The target is a DUF2290 domain-containing protein from Bacillales.

Target sequence: MTISPAKIFIDYKDAKKILKQLEISFIEEKEKATSLRKSDLTKEFITHSYKNDYRNTYRIARENLDYNLLIEEDGSIFQFGYELDGNEKICDLRYAYYEAPSIQVSYEEYLHDLELNIEECGEVFFEEYSQALSEGELKKNVTSVRYDFSIEHRQELIHPVSHIHIGQQNDIRIPVSFIMTPKNFVAFIVRHIYWNKWRIGMIDPHFREDYLSSYSTGEVMGSVLFSAEEKRDLCFKFNV

Starting nanobody, numbered sequentially along the chain: EVQLVESGGGLVQAGGSLRLSCVASGITIRGSLLAWYRQPPGNERDWVATIQLDEKYYADSVKGRFTVSRDNAKNTLYLQMNSLEPEDTATYYCWDDRSDIWGQGTLVTVSS

Modelled complex:
């Protein structure tokens, strides 16, 4: 494969432009902004990400700052990571999106809902606000999306080398006929999970072209990684 | 001990050129993902350029004016800066992804 750490790094920077064009505000974790190594995720997060424990998985990610981007309006997080083999070649990619499991409000919104404002109150109610966030009603439906690329775990047709996993505690593995980049993953997320903002953004010809061209950054896999038989399966395709 | 040391900064007039160096010790830069960042006075650190093997990428603000390169024999990363503008005034840092180590920075001041 020809995708390199440098390519992933620059493509991650371009992926943020998609979010900005759709006016999806985010906070970037500074230590994760310069390094996209998968080893930067804490062991605590990795352990919970394989368990039947979505709420704790999300909470741990937030507490340990195990994210690259935090979406301000809804508390959702993005993760991007790669691993290298002994020859400094990418052997593993993992991009993830986790929806916050509870309704997220800002301190200013919290005060506003109580008919107060920050100018009158300052931080007086911050402890009560923090308690209300921790006790917030759980959403009945939460979405998590993970893209995996792993040569080590490939089993032809059964465990595609490149696939999308939706939700937790299931065996969904949607084959992907190409190696995704961070820009491809963010484009997928905004198209589907931020549909209203994406639909409005598509009115603008500049955004439309940027979005459609985002799929050109993926890498087509050769027959060793994606067989003729795998091409016949239903999969997410790069080009037609 | 792993260490990155920048040099080559200084005062230069607009339109001029400078070449920054970043000498690595305790690690080899061959094959590493290396980058230049800059921090303008009173502002956050901004990405400038990235190099890995034969791949080179640049921020839009410097594309066509700056060139990143390396010398594996000297274990040194370079940034050639041409057509400098006052907006290029900053402390310039090199960074190595493998070690996640930053240099201490070299100041570039571009006068009008």
């Amino acid at each position: 494969m020809t995708i390199s750490p440098a390519k992933i790094f620059i493509d991650y920077k371009d992926a943020k432009k998609i979010l900005k064009q759709l006016e999806i505000s985010f906070i970037e974790e500074k230590e994760k902004a310069t390094s996209l190594r998968k080893s930067d995720l804490t062991k605590e997060f990795i352990t919970h990400s394989y368990k039947n424990d979505y709420r704790n998985t999300y909470r741990i990610a937030r507490e340990n700052l195990d994210y690259n981007l935090l979406i301000e309006e809804d508390g959702s997080i993005f993760q991007f990571g790669y691993e290298l083999d002994g020859n400094e070649k990418i052997c593993d990619l993992r991009y993830a999106y986790y929806e916050a499991p509870s309704i997220q409000v800002s301190y200013e919104e919290y005060l506003h809902d109580l008919e107060l404002n920050i100018e009158e109150c300052g931080e007086v109610f911050f402890e009560e606000y923090s308690q209300a966030l921790s006790e917030g009603e759980l959403k009945k439906n939460v979405t998590s999306v993970r893209y995996d690329f792993s040569i080590e775990h490939r089993q032809e047709l059964i465990h595609p080398v490149s696939h999308i996993h939706i939700g937790q505690q299931n065996d969904i593995r949607i084959p992907v006929s190409f190696i995704m980049t961070p820009k491809n993953f963010v484009a997928f997320i905004v198209r589907h999970i931020y549909w209203n903002k994406w639909r409005i953004g598509m009115i603008d010809p500049h955004f439309r072209e940027d979005y459609l061209s985002s799929y050109s950054t993926g890498e087509v896999m050769g027959s060793v990684l994606f067989s003729a038989e795998e091409k016949r399966d239903l999969c997410f395709k790069f080009n037609v | 001990e792993v260490q990155l040391v920048e040099s080559g900064g200084g005062l230069v007039q607009a339109g001029g050129s400078l070449r920054l160096s970043c000498v690595a010790s305790g690690i080899t830069i061959r094959g590493s993902l290396l980058a230049w960042y800059r921090q303008p006075p009173g502002n956050e650190r901004d990405w400038v350029a990235t190099i890995q093997l034969d791949e080179k990428y640049y921020a839009d603000s410097v594309k066509g004016r700056f060139t990143v390169s390396r010398d594996n024999a000297k274990n040194t990363l370079y940034l050639q800066m041409n057509s400098l503008e006052p907006e290029d005034t900053a402390t310039y840092y090199c960074w190595d992804d493998r070690s996640d180590i930053w240099g201490q920075g070299t100041l570039v001041t571009v006068s009008s």

Every structure and binding outcome here comes from prediction, not measurement.

## Variant 1

Q: How do the binder replacements L33H, E55D and D97N affect binding?

A: Predicted binding is greatly impaired, so the starting design remains the reference. There, Leu33 rests against target Pro5 and Ala6, Glu55 hydrogen-bonds to target Ser4, and Asp97 forms a salt bridge with target Arg37 and a hydrogen bond to Tyr82. The variant cannot be placed reliably, and no single replacement can be blamed.

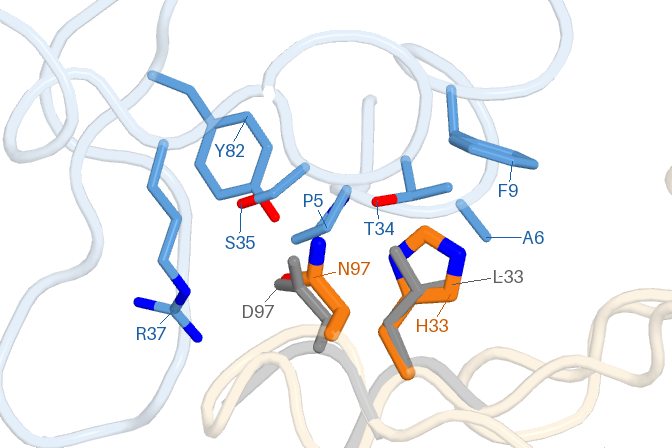
D97N and L33H are overlaid on the reference pose near target Pro5, Ala6 and Arg37, with old side chains gray, new ones orange and target residues blue. Dashes in these pictures mark polar contacts in a single prediction; only those that persist from model to model count as bonds in the text.

## Variant 2

Q: What consequence do E55D, Y57E and D97S have?

A: Modelled binding becomes much weaker, with no dependable pose. Ser97 cannot form the salt bridge with target Arg37, and Glu57 puts a charge where tyrosine covered the target's nonpolar Ala6 and Ile10. Either could contribute.

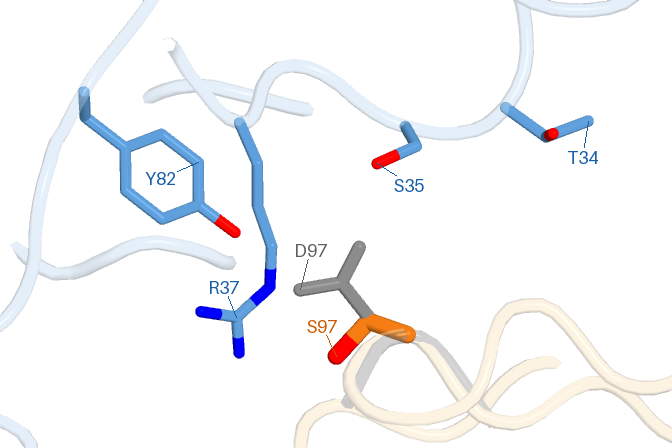
D97S is overlaid on the reference pose near target Arg37 and Tyr82.

## Variant 3

Q: If we introduce D100E, should we expect improvement?

A: Yes, improvement is expected, and this becomes the reference. In CDR3, Asp100 has no steady target contact, while Glu100 approaches the like-charged target Asp40, which does not explain the gain. The benefit may be indirect: binder Trp95 trades packing against target Ser35 for a hydrogen bond to the Thr34 backbone.

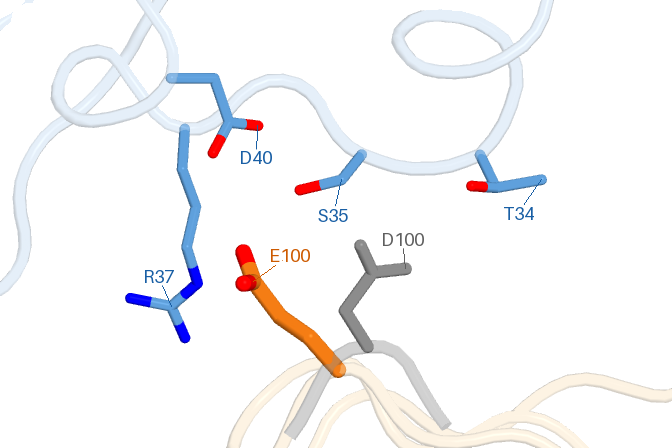
D100E is shown with target Thr34, Ser35, Arg37 and Asp40.

## Variant 4

Q: Does Y57W make a better, worse or equivalent binder?

A: A far worse binder is predicted. Tyr57 in CDR2 lies against Ala6 and Ile10 on a target helix. The larger tryptophan may not fit in these surroundings, though the model is too uncertain to show why.

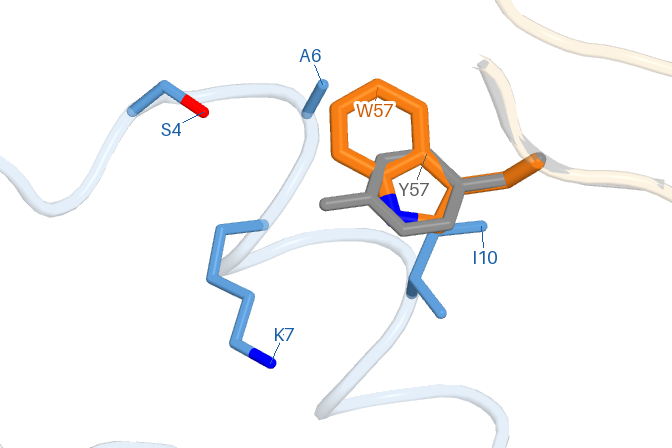
Y57W is overlaid on the reference pose near target Ala6 and Ile10.

## Variant 5

Q: What is the binding outcome of L33F?

A: Predicted binding is impaired. Phe33 in CDR1 keeps leucine's contacts with target Pro5 and Ala6 and also reaches Phe9. However, binder Trp95 loses its hydrogen bond to target Thr34 and returns to Ser35, which may offset the added packing.

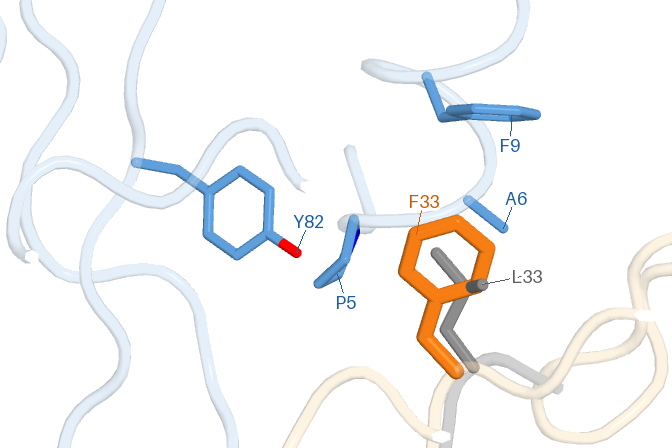
L33F is shown with target Pro5, Ala6 and Phe9.

## Variant 6

Q: What do L33F, Y57W and E100N do to binding?

A: Computed binding becomes much weaker, and the pose is uncertain. Asn100 removes the negative charge near target Asp40, but it comes with two enlargements facing the target helix, each already unfavorable alone in this reference.

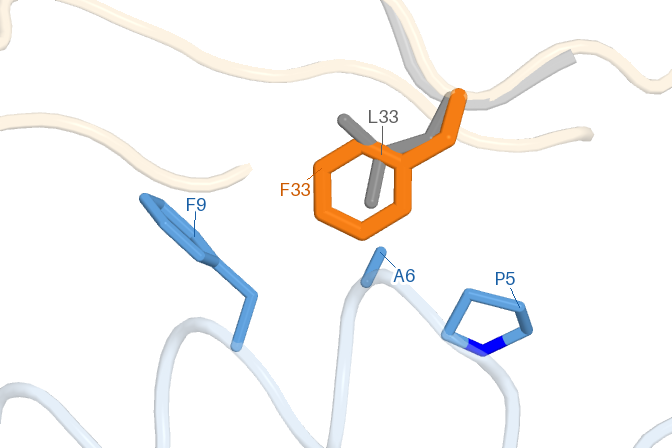
L33F is overlaid on the reference pose near target Pro5, Ala6 and Phe9.

## Variant 7

Q: Should we expect L33F, T50V and Y57W to improve the binder?

A: No, expect a steep decline. Thr50 in CDR2 only grazes target Ala6 and Phe9. Valine swaps its hydroxyl for a methyl, which might suit that nonpolar patch, yet this combination yields no trustworthy pose.

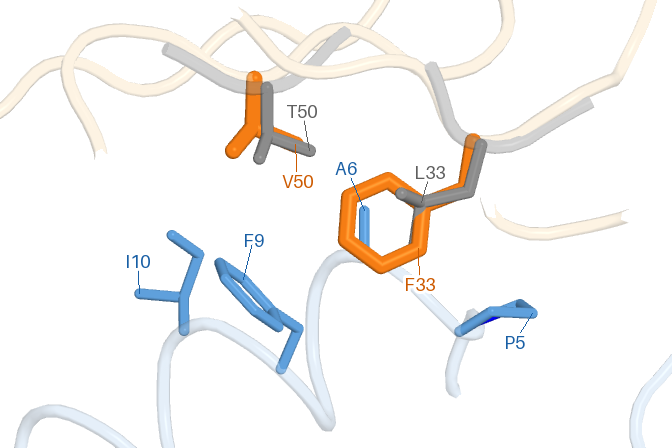
L33F and T50V are shown with target Pro5, Ala6, Phe9 and Ile10.

## Variant 8

Q: With L33F, D97E and E100N, is the binder better, worse or equivalent?

A: It is predicted to be better, and all three replacements enter the reference. Phe33 again reaches target Phe9. Glu97 keeps aspartate's salt bridge with target Arg37 and hydrogen bonds to Ser35 and Tyr82, while packing against Arg37 replaces a backbone hydrogen bond. Asn100 brushes target Thr34 and removes the like charge near Asp40.

Elsewhere, binder Tyr57 gains target Lys7, binder Trp47 loses target Phe9, and binder Trp95 shifts as in variant 5. Since L33F alone is unfavorable, the gain appears to need D97E, E100N or both.

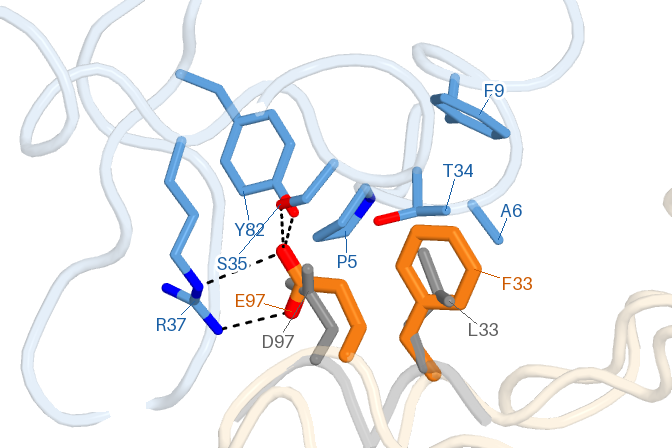
D97E and L33F are shown with target Phe9, Ser35, Arg37 and Tyr82.

## Variant 9

Q: How would you characterise binding after F33I, E97D and N100D?

A: It is predicted to be severely impaired, with no reliable placement. Positions 97 and 100 revert, leaving Ile33 as the only difference from the starting design. Isoleucine branches close to the backbone and may fit poorly against target Pro5 and Ala6.

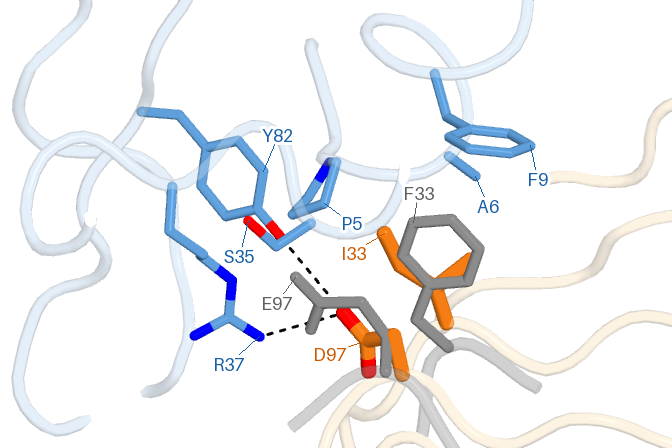
F33I and E97D are shown with target Pro5, Phe9 and Arg37.

## Variant 10

Q: What follows from F33L, E55L and E97L?

A: Predicted binding becomes far weaker, and the pose is unresolved. Leucine side chains cannot reproduce Glu55's hydrogen bond to target Ser4 or Glu97's polar links to target Ser35, Arg37 and Tyr82. The ring that reaches target Phe9 also goes.

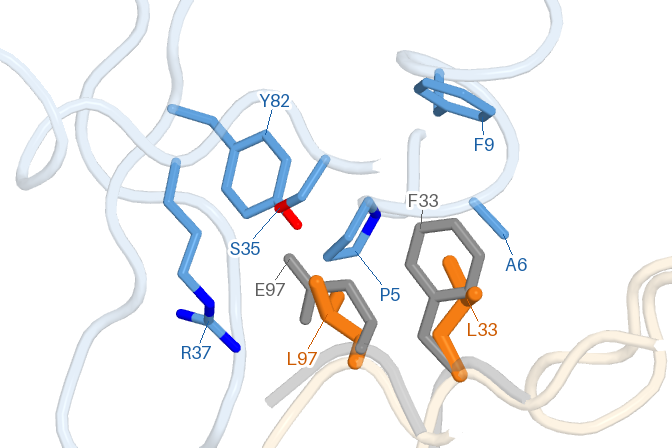
E97L and F33L are overlaid on the reference pose near target Phe9, Arg37 and Tyr82.

## Variant 11

Q: Would F33G, E97L and R98Q improve the binder?

A: No, a large decline is expected. Binder Arg98, although near the like-charged target Arg37, forms a salt bridge with target Glu88. Neutralising positions 97 and 98 while deleting the ring at 33 plausibly explains why no clear pose emerges.

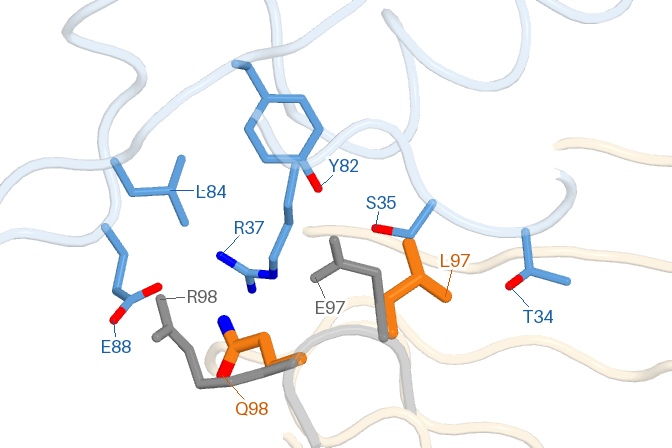
E97L and R98Q are overlaid on the reference pose near target Arg37 and Glu88.

## Variant 12

Q: How do F33P, Q52N and E97L rate: better, worse or equivalent?

A: Far worse in the prediction, with no settled pose. Gln52 in CDR2 touches target Ala6 and hydrogen-bonds to its backbone, which the shorter asparagine may not reach. Losing the aromatic ring at 33 and the acid at 97 could matter as much.

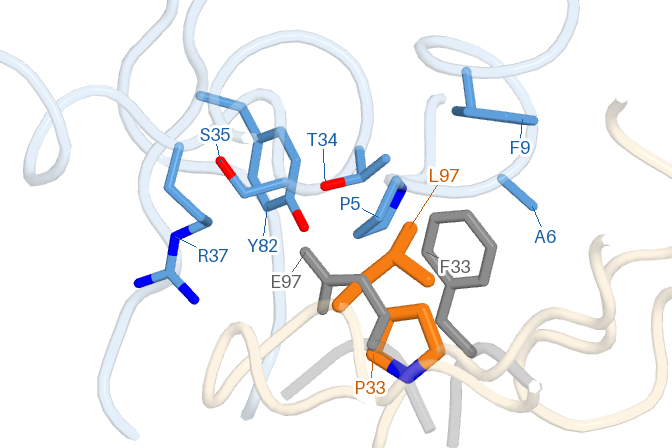
E97L and F33P are shown with target Ala6, Phe9 and Arg37.

## Variant 13

Q: What is the outcome of Y57W in the current reference?

A: Modelled binding is sharply impaired. Tyr57 now lies against target Ala6, Lys7 and Ile10, whereas the tryptophan variant has no credible placement. The replacements from variant 8 are apparently not enough to accommodate it.

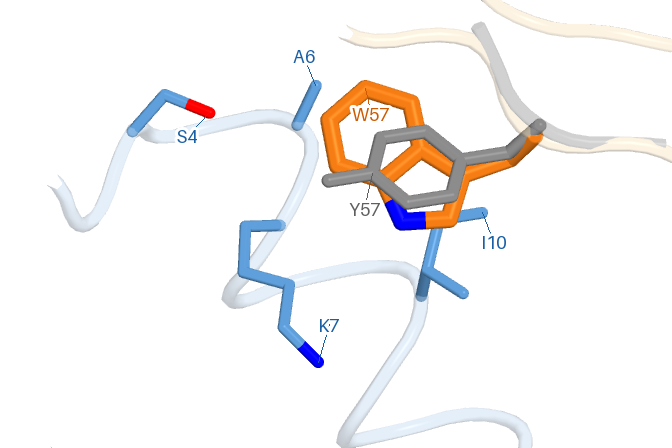
Y57W is overlaid on the reference pose near target Ala6, Lys7 and Ile10.

## Variant 14

Q: What consequence do F33D, Y57I and E97K have?

A: Computed binding becomes much weaker, leaving the pose in doubt. Asp33 would bring charge to the target's nonpolar Pro5, Ala6 and Phe9, Ile57 offers the helix no ring, and Lys97 would probably repel target Arg37.

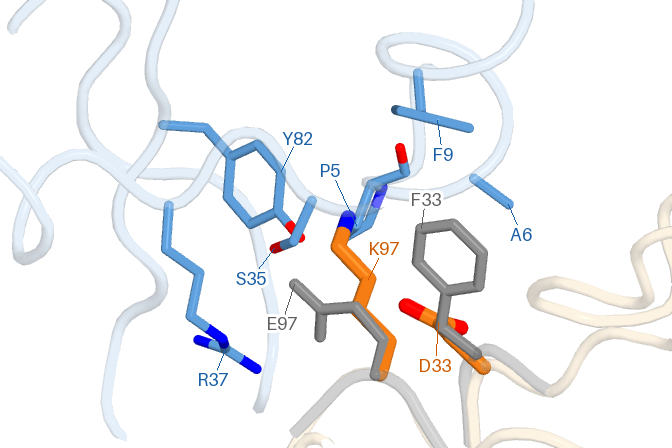
E97K and F33D are overlaid on the reference pose near target Phe9 and Arg37.

## Variant 15

Q: If we introduce T50N, should the binder improve?

A: No, expect a large decline. Thr50 only skims target Ala6, so lost contacts hardly explain the absence of a reliable pose. A larger, more polar amide may be difficult to bury beside the helix.

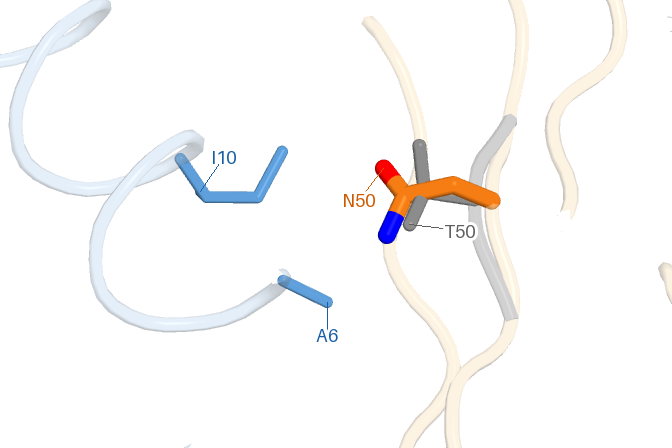
T50N is overlaid on the reference pose near target Ala6 and Ile10.

## Variant 16

Q: Do S32A, T50V and Y57W give a better, worse or equivalent binder?

A: A better binder is predicted, and it becomes the reference. Unlike threonine, Val50 packs against target Phe9 and Ile10, while Trp57 keeps tyrosine's contacts with target Ala6, Lys7 and Ile10. Binder Trp95 also gains target Phe9. In exchange, binder Tyr37 leaves target Thr34, and binder Glu55 and Glu97 lose their respective hydrogen bonds to target Ser4 and Ser35.

Position 32 in CDR1 has no lasting target contact before or after, but could act indirectly. Valine alone does not rescue tryptophan in variant 7, so the gain seems to depend on the wider combination.

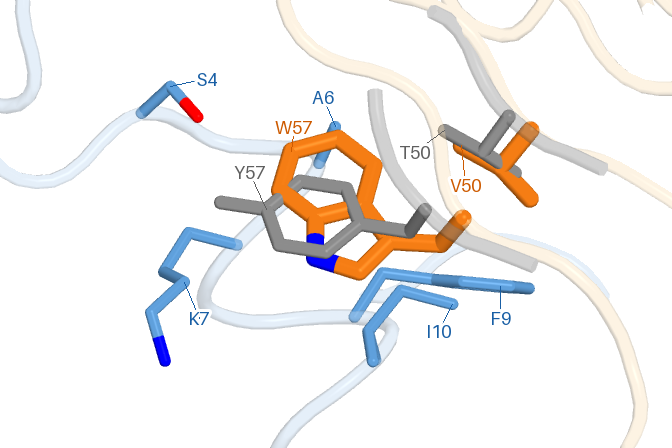
Y57W and T50V are shown with target Ala6, Lys7, Phe9 and Ile10.

## Variant 17

Q: How does binding fare with W57L, E97R and R98E?

A: It is predicted to be greatly impaired, with no convincing pose. The charge swap would set Arg97 against target Arg37 and Glu98 against target Glu88, probably turning attraction into repulsion. Leu57 also offers the target helix less surface.

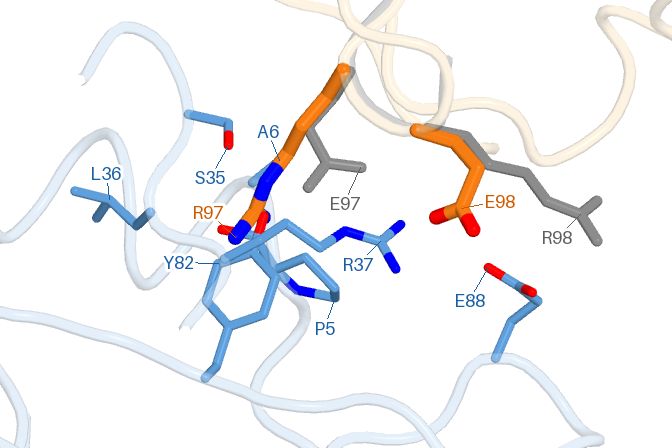
E97R and R98E are overlaid on the reference pose near target Arg37 and Glu88.

## What the target wants

The best design is variant 16, predicted to bind far better than the start. It carries S32A, L33F, T50V, Y57W, D97E and D100N.

Final sequence: EVQLVESGGGLVQAGGSLRLSCVASGITIRGAFLAWYRQPPGNERDWVAVIQLDEKWYADSVKGRFTVSRDNAKNTLYLQMNSLEPEDTATYYCWDERSNIWGQGTLVTVSS

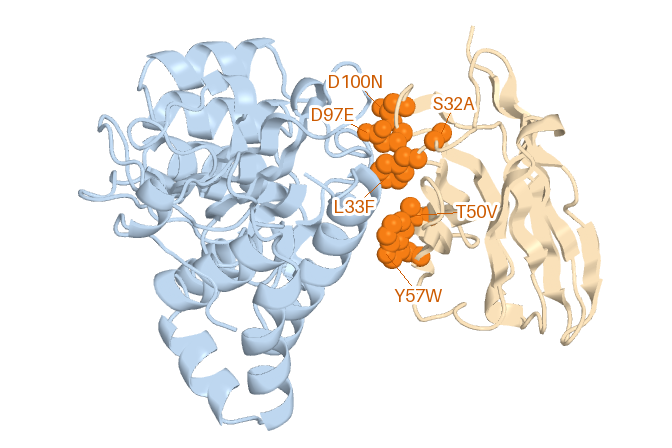
The final complex shows the target in pale blue and the binder in pale orange, with side chains that differ from the start as orange spheres.

The predictions favor nonpolar cover for the target helix bearing Pro5, Ala6, Phe9 and Ile10. Binder Phe33, Trp47, Val50 and Trp57 provide it, while Gln52 hydrogen-bonds to the helix backbone. Binder Trp95 spans target Phe9 and the Thr34–Ser35 loop, which binder Trp102 also touches.

Around this patch they favor complementary charges, notably an acid at binder position 97 for target Arg37 and Tyr82. Binder Arg98, Asp60 and Glu44 pair with target Glu88, Lys17 and Lys30 respectively, although no variant isolates their contributions.

They disfavor asparagine at binder position 50 and every tested combination that removes the acid at 97. Larger rings need supporting changes: Phe33 and Trp57 each lower predicted binding when introduced alone, and are favored only in particular combinations.